# A nanobody against ribonuclease P protein

The target is the ribonuclease P protein component from a Calditrichota bacterium.

Target sequence: MDNRPAKRFKLPRSIMIKKSGDIKYLLSRGKKISGPTVNLYLRTASEIGVAVLTPKRIGKAYQRNKMKRLIREIYRKNPTWFSGKKVIFLIKRLNADYAGLEREIGQMVQQR

Starting nanobody, numbered sequentially along the chain: EVQLVESGGGLVQAGGSLRLSCVASGIIDSSSYMAWYRQPPGNERDWVATIYRGIPVYADSVKGRFTVSRDNAKNTLYLQMNSLEPEDTATYYCWDLYNNIWGQGTLVTVSS

Here is the predicted structure of the unmutated complex.
């Protein structure tokens, strides 16, 4: 366990996928890996990138925002899982179990 | 404020080896995410290798031939390239995620 004080690494905003065209392309043409809580959509790219999508039907805004934070933290802690790739996390249901989510996503990455 | 400078490129025969260096000018956290990319002439930039917290990952095309490593005392990222092939001909760039900076590149030409 790393007990280093104070400064945490933050993902730069430049890697957040913002353009709807990029998101639509990845959802339609990316490699899909399905899990119980989340789907991954991946493609090889010239830069890494990440987006987390939370459809309104899965819960209220604060619940969806919590899911986004959990998934971004999992990404931040495991950035080499997606080296050389852009990835979309599509959240299918609420699940606040960080360790379970991390295990789920890690197993999905190994299956690709 | 932080700059990355690659060196070690040159002309080499197929089957040969080269060691690339990327020296950072400024403070880069020893646990930061650093990567090598390459841009073949007339093509898009491709991911080569990443090192994060001492753990390397590689693109399939270079596994077993290339080794990425980092010397934190010298603030330097290395790429040892063995069994070079003409398809490895490219300008090689180092990249630091958290500062989102690229080096200027170093040209590697592999002749048959």
């Amino acid at each position: 366990m790393d007990n280093r004080p104070a400064k945490r690494f933050k993902l730069p905003r430049s890697i957040m996928i913002k353009k709807s065209g990029d998101i639509k392309y990845l959802l339609s043409r990316g490699k899909k890996i399905s899990g119980p809580t989340v789907n991954l959509y991946l493609r090889t790219a010239s830069e890494i990138g990440v987006a987390v999508l939370t459809p309104k039907r899965i819960g209220k805004a604060y619940q969806r925002n919590k899911m986004k934070r959990l998934i971004r933290e999992i990404y931040r802690k495991n950035p080499t899982w997606f080296s050389g790739k852009k990835v979309i996390f599509l959240i299918k249901r609420l699940n606040a179990d960080y360790a379970g989510l991390e295990r789920e996503i890690g197993q999905m990455v190994q299956q690709r | 404020e932080v700059q990355l400078v690659e060196s070690g490129g040159g002309l080499v025969q197929a089957g040969g080896s080269l060691r690339l260096s990327c020296v950072a000018s400024g403070i880069i956290d020893s646990s930061s995410y650093m990567a090598w990319y390459r841009q073949p002439p007339g093509n898009e930039r491709d991911w080569v290798a990443t090192i994060y917290r001492g753990i390397p990952v590689y693109a399939d095309s270079v596994k077993g031939r290339f080794t990425v490593s980092r010397d934190n005392a010298k603030n330097t990222l290395y790429l040892q390239m063995n069994s070079l092939e003409p398809e490895d001909t490219a300008t090689y760039y180092c990249w630091d995620l958290y500062n989102n900076i690229w080096g200027q590149g170093t040209l590697v030409t592999v002749s048959s």

Every structure and binding outcome here comes from prediction, and nothing has been measured.

## The CDR loops and their target contacts

Q: Trial 1 makes S31T and N100S. The binder's Ser31 (CDR1) grazes target Phe9, and its Asn100 (CDR3) hydrogen-bonds to target Ser14. Is predicted binding better or worse than with the starting baseline?

A: Neither; it is about the same, so the baseline stays. Thr31 packs on target Phe9 and hydrogen-bonds to target Arg8, which also gains a salt bridge with binder Asp29. The shorter Ser100 only brushes target Pro12 and Ser14, so gains and losses may cancel.

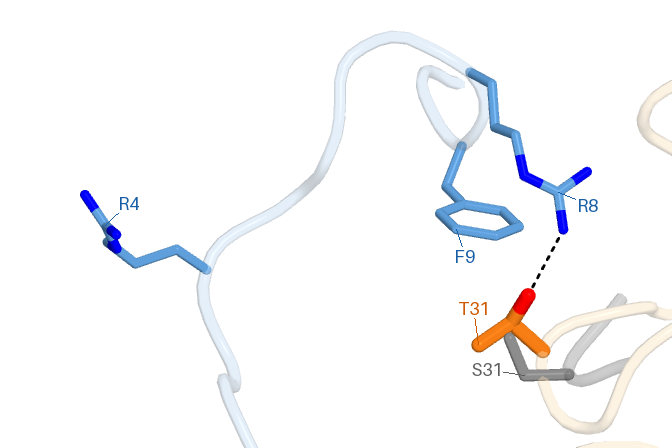
S31T near target Arg4, Arg8 and Phe9, with the old side chain gray, the new one orange and target residues blue. Here and below, any dashes link polar atoms that lie close in one sampled model; the discussion ignores those that don't recur across predictions.

Q: Trial 2 makes R53Y and V57H in CDR2, where Arg53 grazes target Phe9 and Val57 packs on target Thr80. Do they weaken predicted binding?

A: Yes, greatly, and no reliable complex emerges. Histidine may fit poorly in valine's small nonpolar place, but either substitution could be responsible.

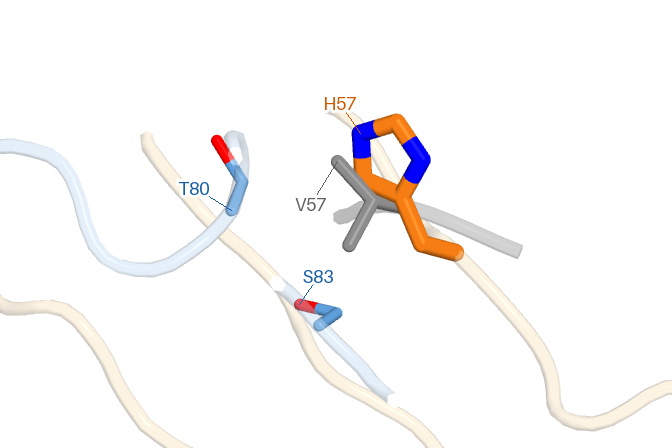
V57H near target Thr80 and Ser83.

Q: Trial 3 makes D29F and Y33S in CDR1. Asp29 rests on target Phe9, while Tyr33 packs on target Pro79 and Thr80 and hydrogen-bonds to target Ser83. Is modelled binding impaired?

A: Yes, severely, with no dependable pose. Serine lacks tyrosine's ring and reach, a plausible cause, though D29F may contribute.

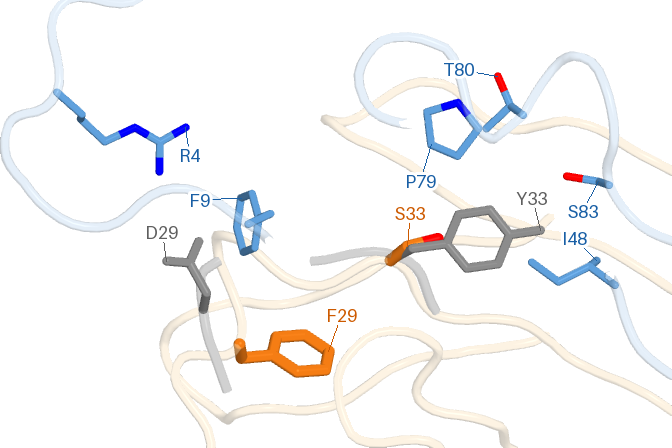
Y33S and D29F laid onto the baseline pose, near target Phe9, Pro79, Thr80 and Ser83.

Q: Trial 4 makes I55M and Y98P. Ile55 (CDR2) has no steady target contact, and Tyr98 (CDR3) packs on target Phe9. Would the nanobody be expected to bind any differently?

A: Yes, far more weakly, and its placement becomes uncertain. Proline removes an aromatic contact and restricts the backbone, although its effect is not separated from methionine's.

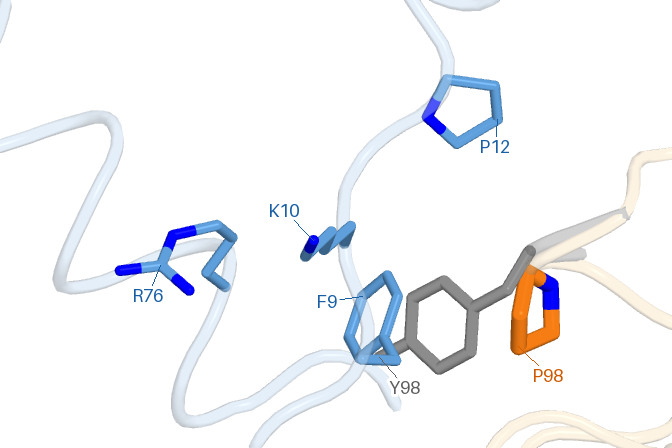
Y98P near target Phe9, Pro12 and Arg76.

Q: Trial 5 makes only Y98L, replacing the ring that lies on target Phe9. Does this variant bind better or worse in the model?

A: Much worse, with no trustworthy pose. Hydrophobicity alone seems insufficient here, as leucine lacks tyrosine's flat face and hydroxyl.

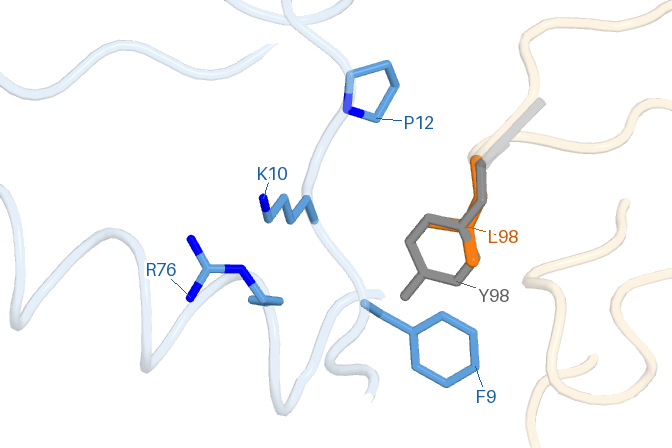
Y98L laid onto the baseline pose, near target Phe9, Pro12 and Arg76.

Q: Trial 6 makes S31M and Y98R, at binder positions that respectively graze and pack on target Phe9. Does the pair weaken computed binding?

A: Yes, sharply, and the complex is left unresolved. Arginine brings positive charge toward a basic stretch of the target, which may add to the loss of the ring. Met31's share is unknown.

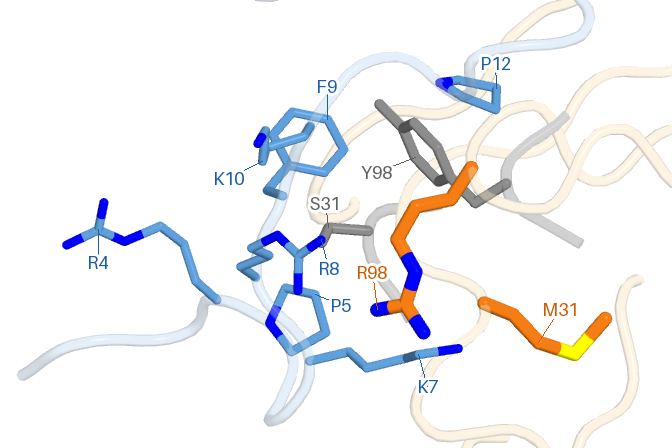
Y98R and S31M near target Lys7, Arg8, Phe9 and Lys10.

Q: Trial 7 makes Y33L and Y98I, replacing the tyrosine on target Pro79, Thr80 and Ser83 and the one on target Phe9. Is predicted binding impaired?

A: Yes, heavily, and no convincing pose remains. Neither aliphatic replacement offers a ring or a hydrogen-bonding group, and either loss could matter.

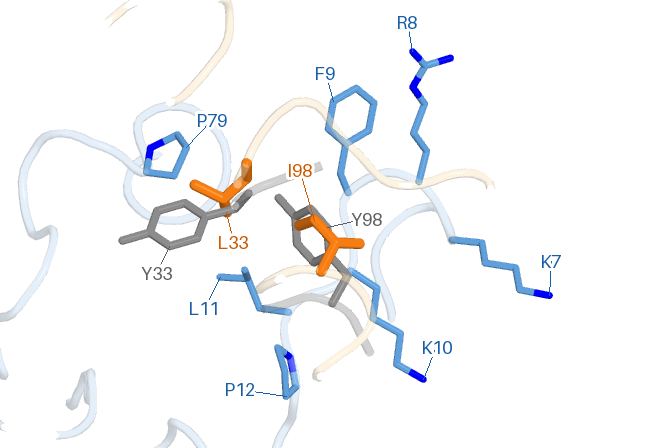
Y33L and Y98I near target Phe9, Pro12 and Pro79.

Q: Trial 8 makes S31D and I55V. Ser31 only skims target Phe9, and Ile55 has no lasting target contact. Would modelled binding differ?

A: Yes, it is stronger, and this variant becomes the baseline. Neither new residue touches the target steadily, so contacts do not explain the gain. Aspartate's negative charge might suit the basic target from a distance, but V55 arrives with it.

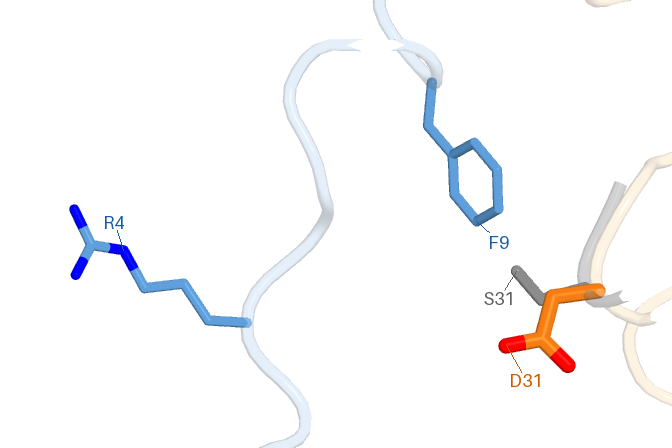
S31D near target Arg4 and Phe9.

## CDR2 and CDR3 against the target's helices and Phe9

Q: Trial 9 makes Y52H and Y98N. Tyr52 (CDR2) packs on target Pro79 and Thr80, and Tyr98 on target Phe9. Is the variant predicted to bind better or worse than the new baseline?

A: Far worse, without a settled pose. Both replacements are smaller and more polar, so packing could suffer at either site.

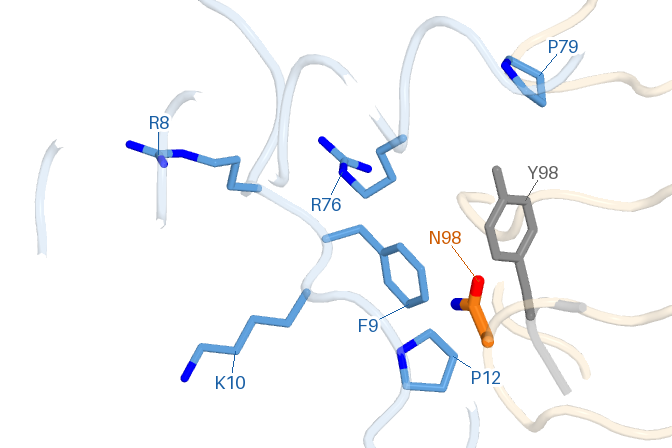
Y98N near target Phe9, Arg76 and Pro79.

Q: Trial 10 makes Y52H alone, changing the ring on target Pro79 and Thr80. Does it weaken predicted binding?

A: Yes, greatly, and the model cannot place the binder reliably. In this baseline, the smaller ring may cover that patch too poorly.

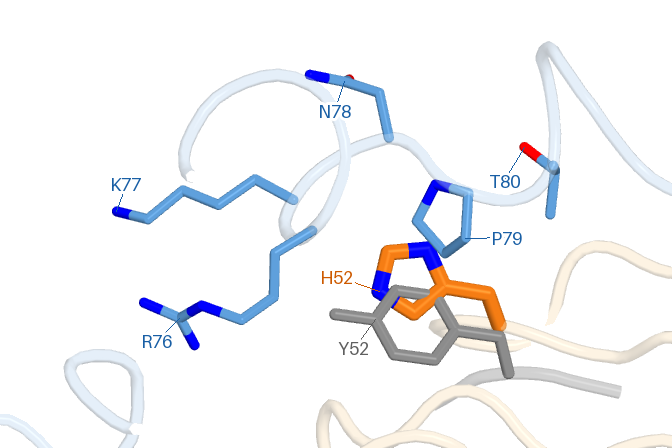
Y52H near target Lys77, Pro79 and Thr80.

Q: Trial 11 makes Y98N alone, at the contact with target Phe9. Is computed binding impaired?

A: Yes, severely, again with no dependable pose. Each substitution of trial 9 is therefore damaging by itself. A small amide apparently replaces tyrosine no better than leucine does.

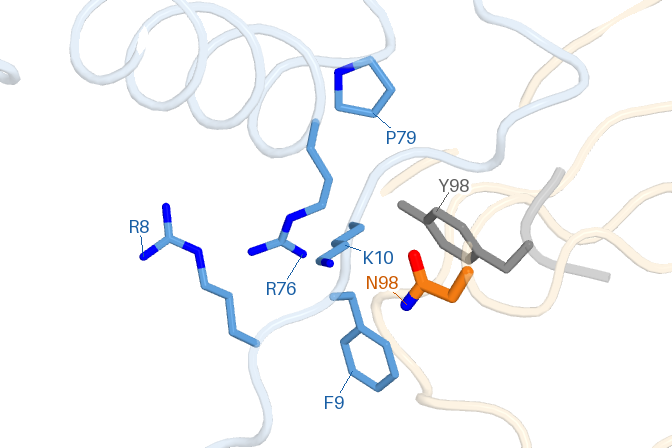
Y98N near target Arg8, Phe9 and Arg76.

Q: Trial 12 makes L97W in CDR3, where Leu97 packs on target Pro12 and Ile15. Would the nanobody be expected to bind differently?

A: Yes, much more weakly, and no clear binding arrangement survives. Tryptophan is probably too bulky for a hydrophobic spot that accommodates leucine.

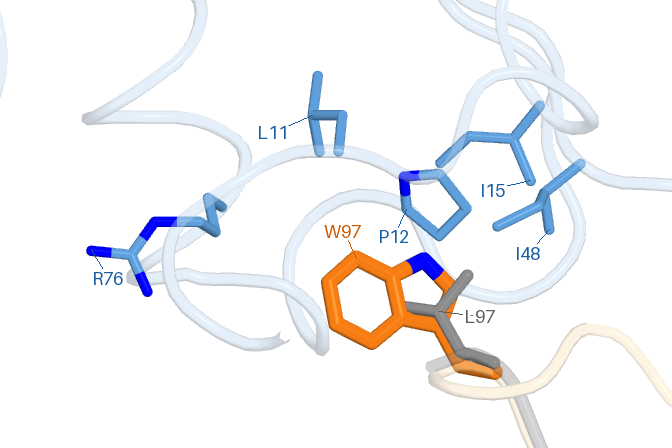
L97W near target Leu11, Pro12 and Ile15.

Q: Trial 13 makes Y52H and P56L in CDR2. Tyr52 lies on target Pro79 and Thr80, while Pro56 has no steady target contact. Is predicted binding better or worse?

A: Better, and both substitutions enter the baseline. His52 keeps tyrosine's packing partners, binder Val55 now packs on target Thr80, and binder Ser32 hydrogen-bonds to target Arg8. Leu56 makes no lasting contact, yet it is the only difference from trial 10. Removing proline may let the loop settle in a way that suits histidine.

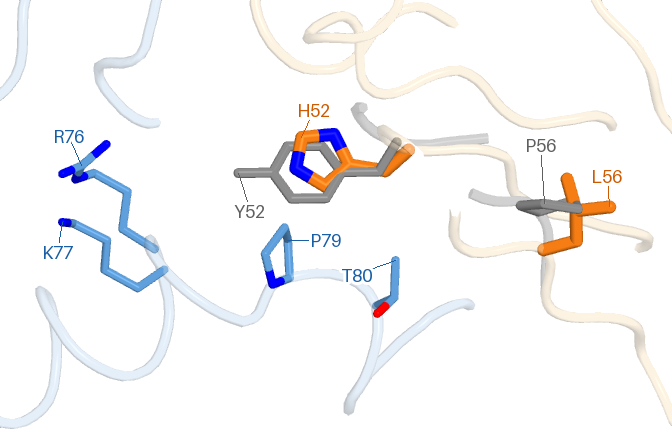
Y52H and P56L near target Lys77, Pro79 and Thr80.

## CDR1 and CDR3 at Phe9, and CDR2 around Thr80

Q: Trial 14 makes the reversions D31S and V55I. In the current baseline, Asp31 packs on target Phe9 and Val55 on target Thr80. Do the reversions weaken modelled binding?

A: Yes, by a wide margin, leaving no reliable pose. The lost charge or the extra bulk beside target Thr80 could be responsible, and this trial cannot separate them.

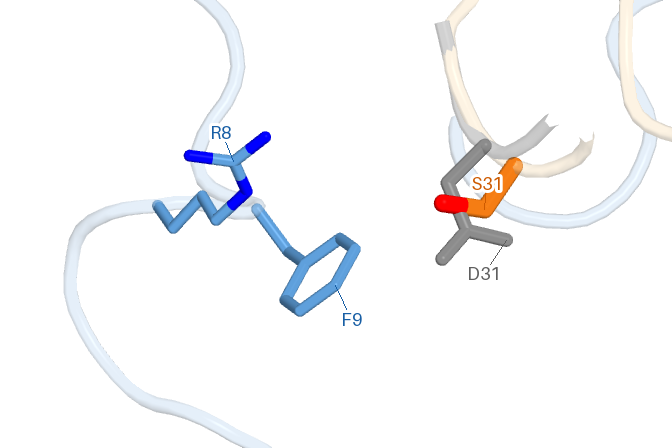
D31S near target Arg8 and Phe9.

Q: Trial 15 makes Y98N in this baseline, where Tyr98 still packs on target Phe9. Is predicted binding impaired?

A: Yes, severely, and the binder's position is again uncertain. The CDR2 changes do not appear to relieve the need for this tyrosine.

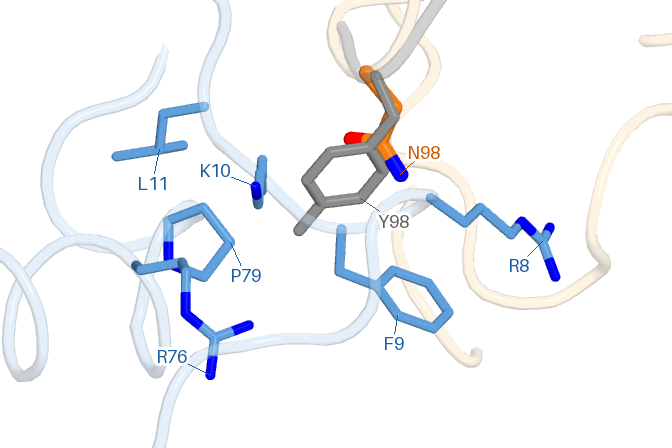
Y98N laid onto the baseline pose, near target Phe9, Arg76 and Pro79.

Q: Trial 16 makes T50G in CDR2, where Thr50 hydrogen-bonds to target Ser83. Would computed binding be any different?

A: Yes, it is stronger, and Gly50 joins the baseline. Glycine has no steady target contact, but the interface shifts. Binder Glu44 and the backbone of binder Arg45 hydrogen-bond to target Ser46, and binder Leu97 reaches target Pro79.

Meanwhile, the binder loses Asp31's packing on target Phe9, Ser32's bond to target Arg8 and Arg45's salt bridge with target Glu47. Removing the threonine side chain may let the nanobody seat itself more favorably, outweighing those losses.

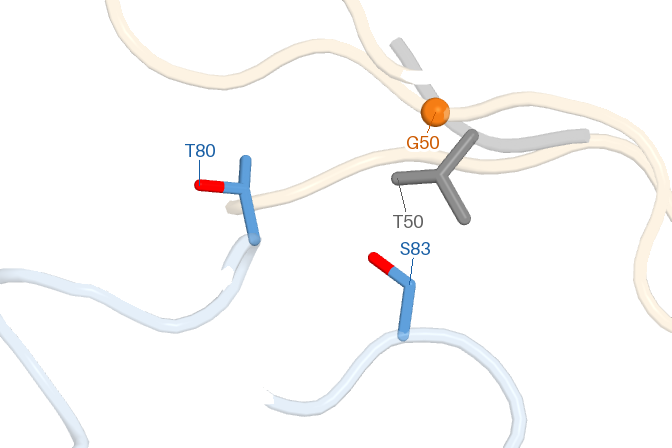
T50G near target Thr80 and Ser83.

Q: Trial 17 makes D31S and H52Y. Asp31 now has no steady target contact, and His52 packs on target Lys77 and Pro79. Is predicted binding better or worse?

A: Neither; it is about the same, and the baseline stands. Ser31 also lacks a steady contact. Tyr52 packs on target Lys77, Pro79 and Thr80 and hydrogen-bonds to the backbone of target Arg76, while binder Val55 loses its contact with Thr80. These changes may offset each other.

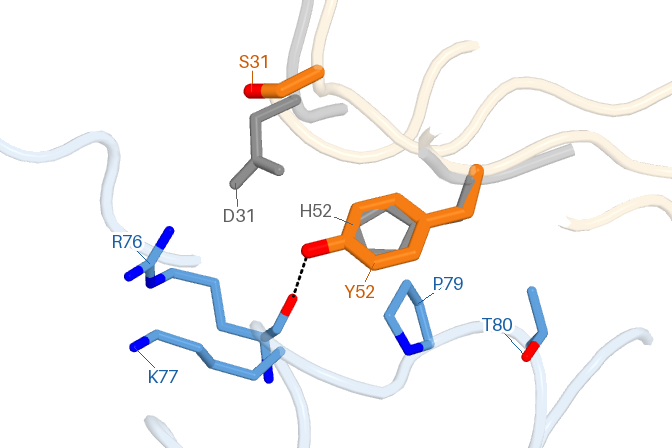
H52Y and D31S near target Arg76, Lys77, Pro79 and Thr80.

## The interface as a whole

The best design comes from trial 16 and carries S31D, T50G, Y52H, I55V and P56L. It is predicted to bind far better than the starting nanobody, with a confidently modelled interface.

Final sequence: EVQLVESGGGLVQAGGSLRLSCVASGIIDSDSYMAWYRQPPGNERDWVAGIHRGVLVYADSVKGRFTVSRDNAKNTLYLQMNSLEPEDTATYYCWDLYNNIWGQGTLVTVSS

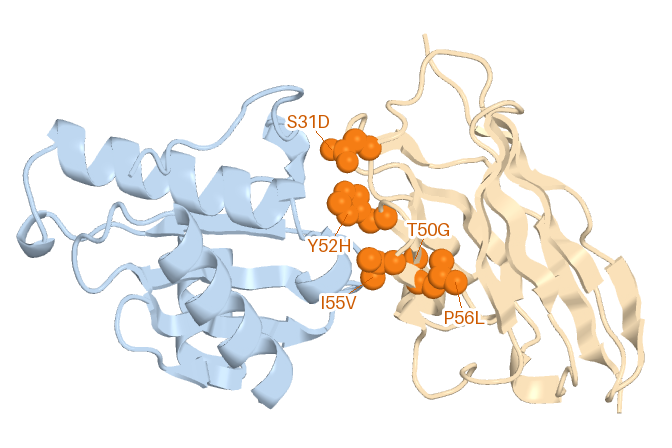
The final complex, with the target pale blue, the binder pale orange and side chains that differ from the start shown as orange spheres.

The predictions favor tyrosine at binder position 98, where it packs on target Phe9 and Arg76 and hydrogen-bonds to Arg76. Beside it, they favor a medium hydrophobic residue, Leu97, against target Leu11, Ile15 and Pro79. Binder Asn100 adds a hydrogen bond to target Ser14.

Around target Pro79 and Thr80, they favor rings and compact nonpolar side chains: Tyr33, histidine or tyrosine at 52, and valines at 55 and 57. Support for Tyr33 and the valines comes only from paired substitutions. Glycine is preferred to threonine at 50, despite the lost hydrogen bond. Binder Trp47 on target Ser83 and Gly84, Trp95 on target Ile48, and Glu44 and Arg45 at target Ser46 complete the interface, though none is varied here.

The predictions argue against nonaromatic replacements for Tyr98, tryptophan at 97, and histidine at 52 while Pro56 remains.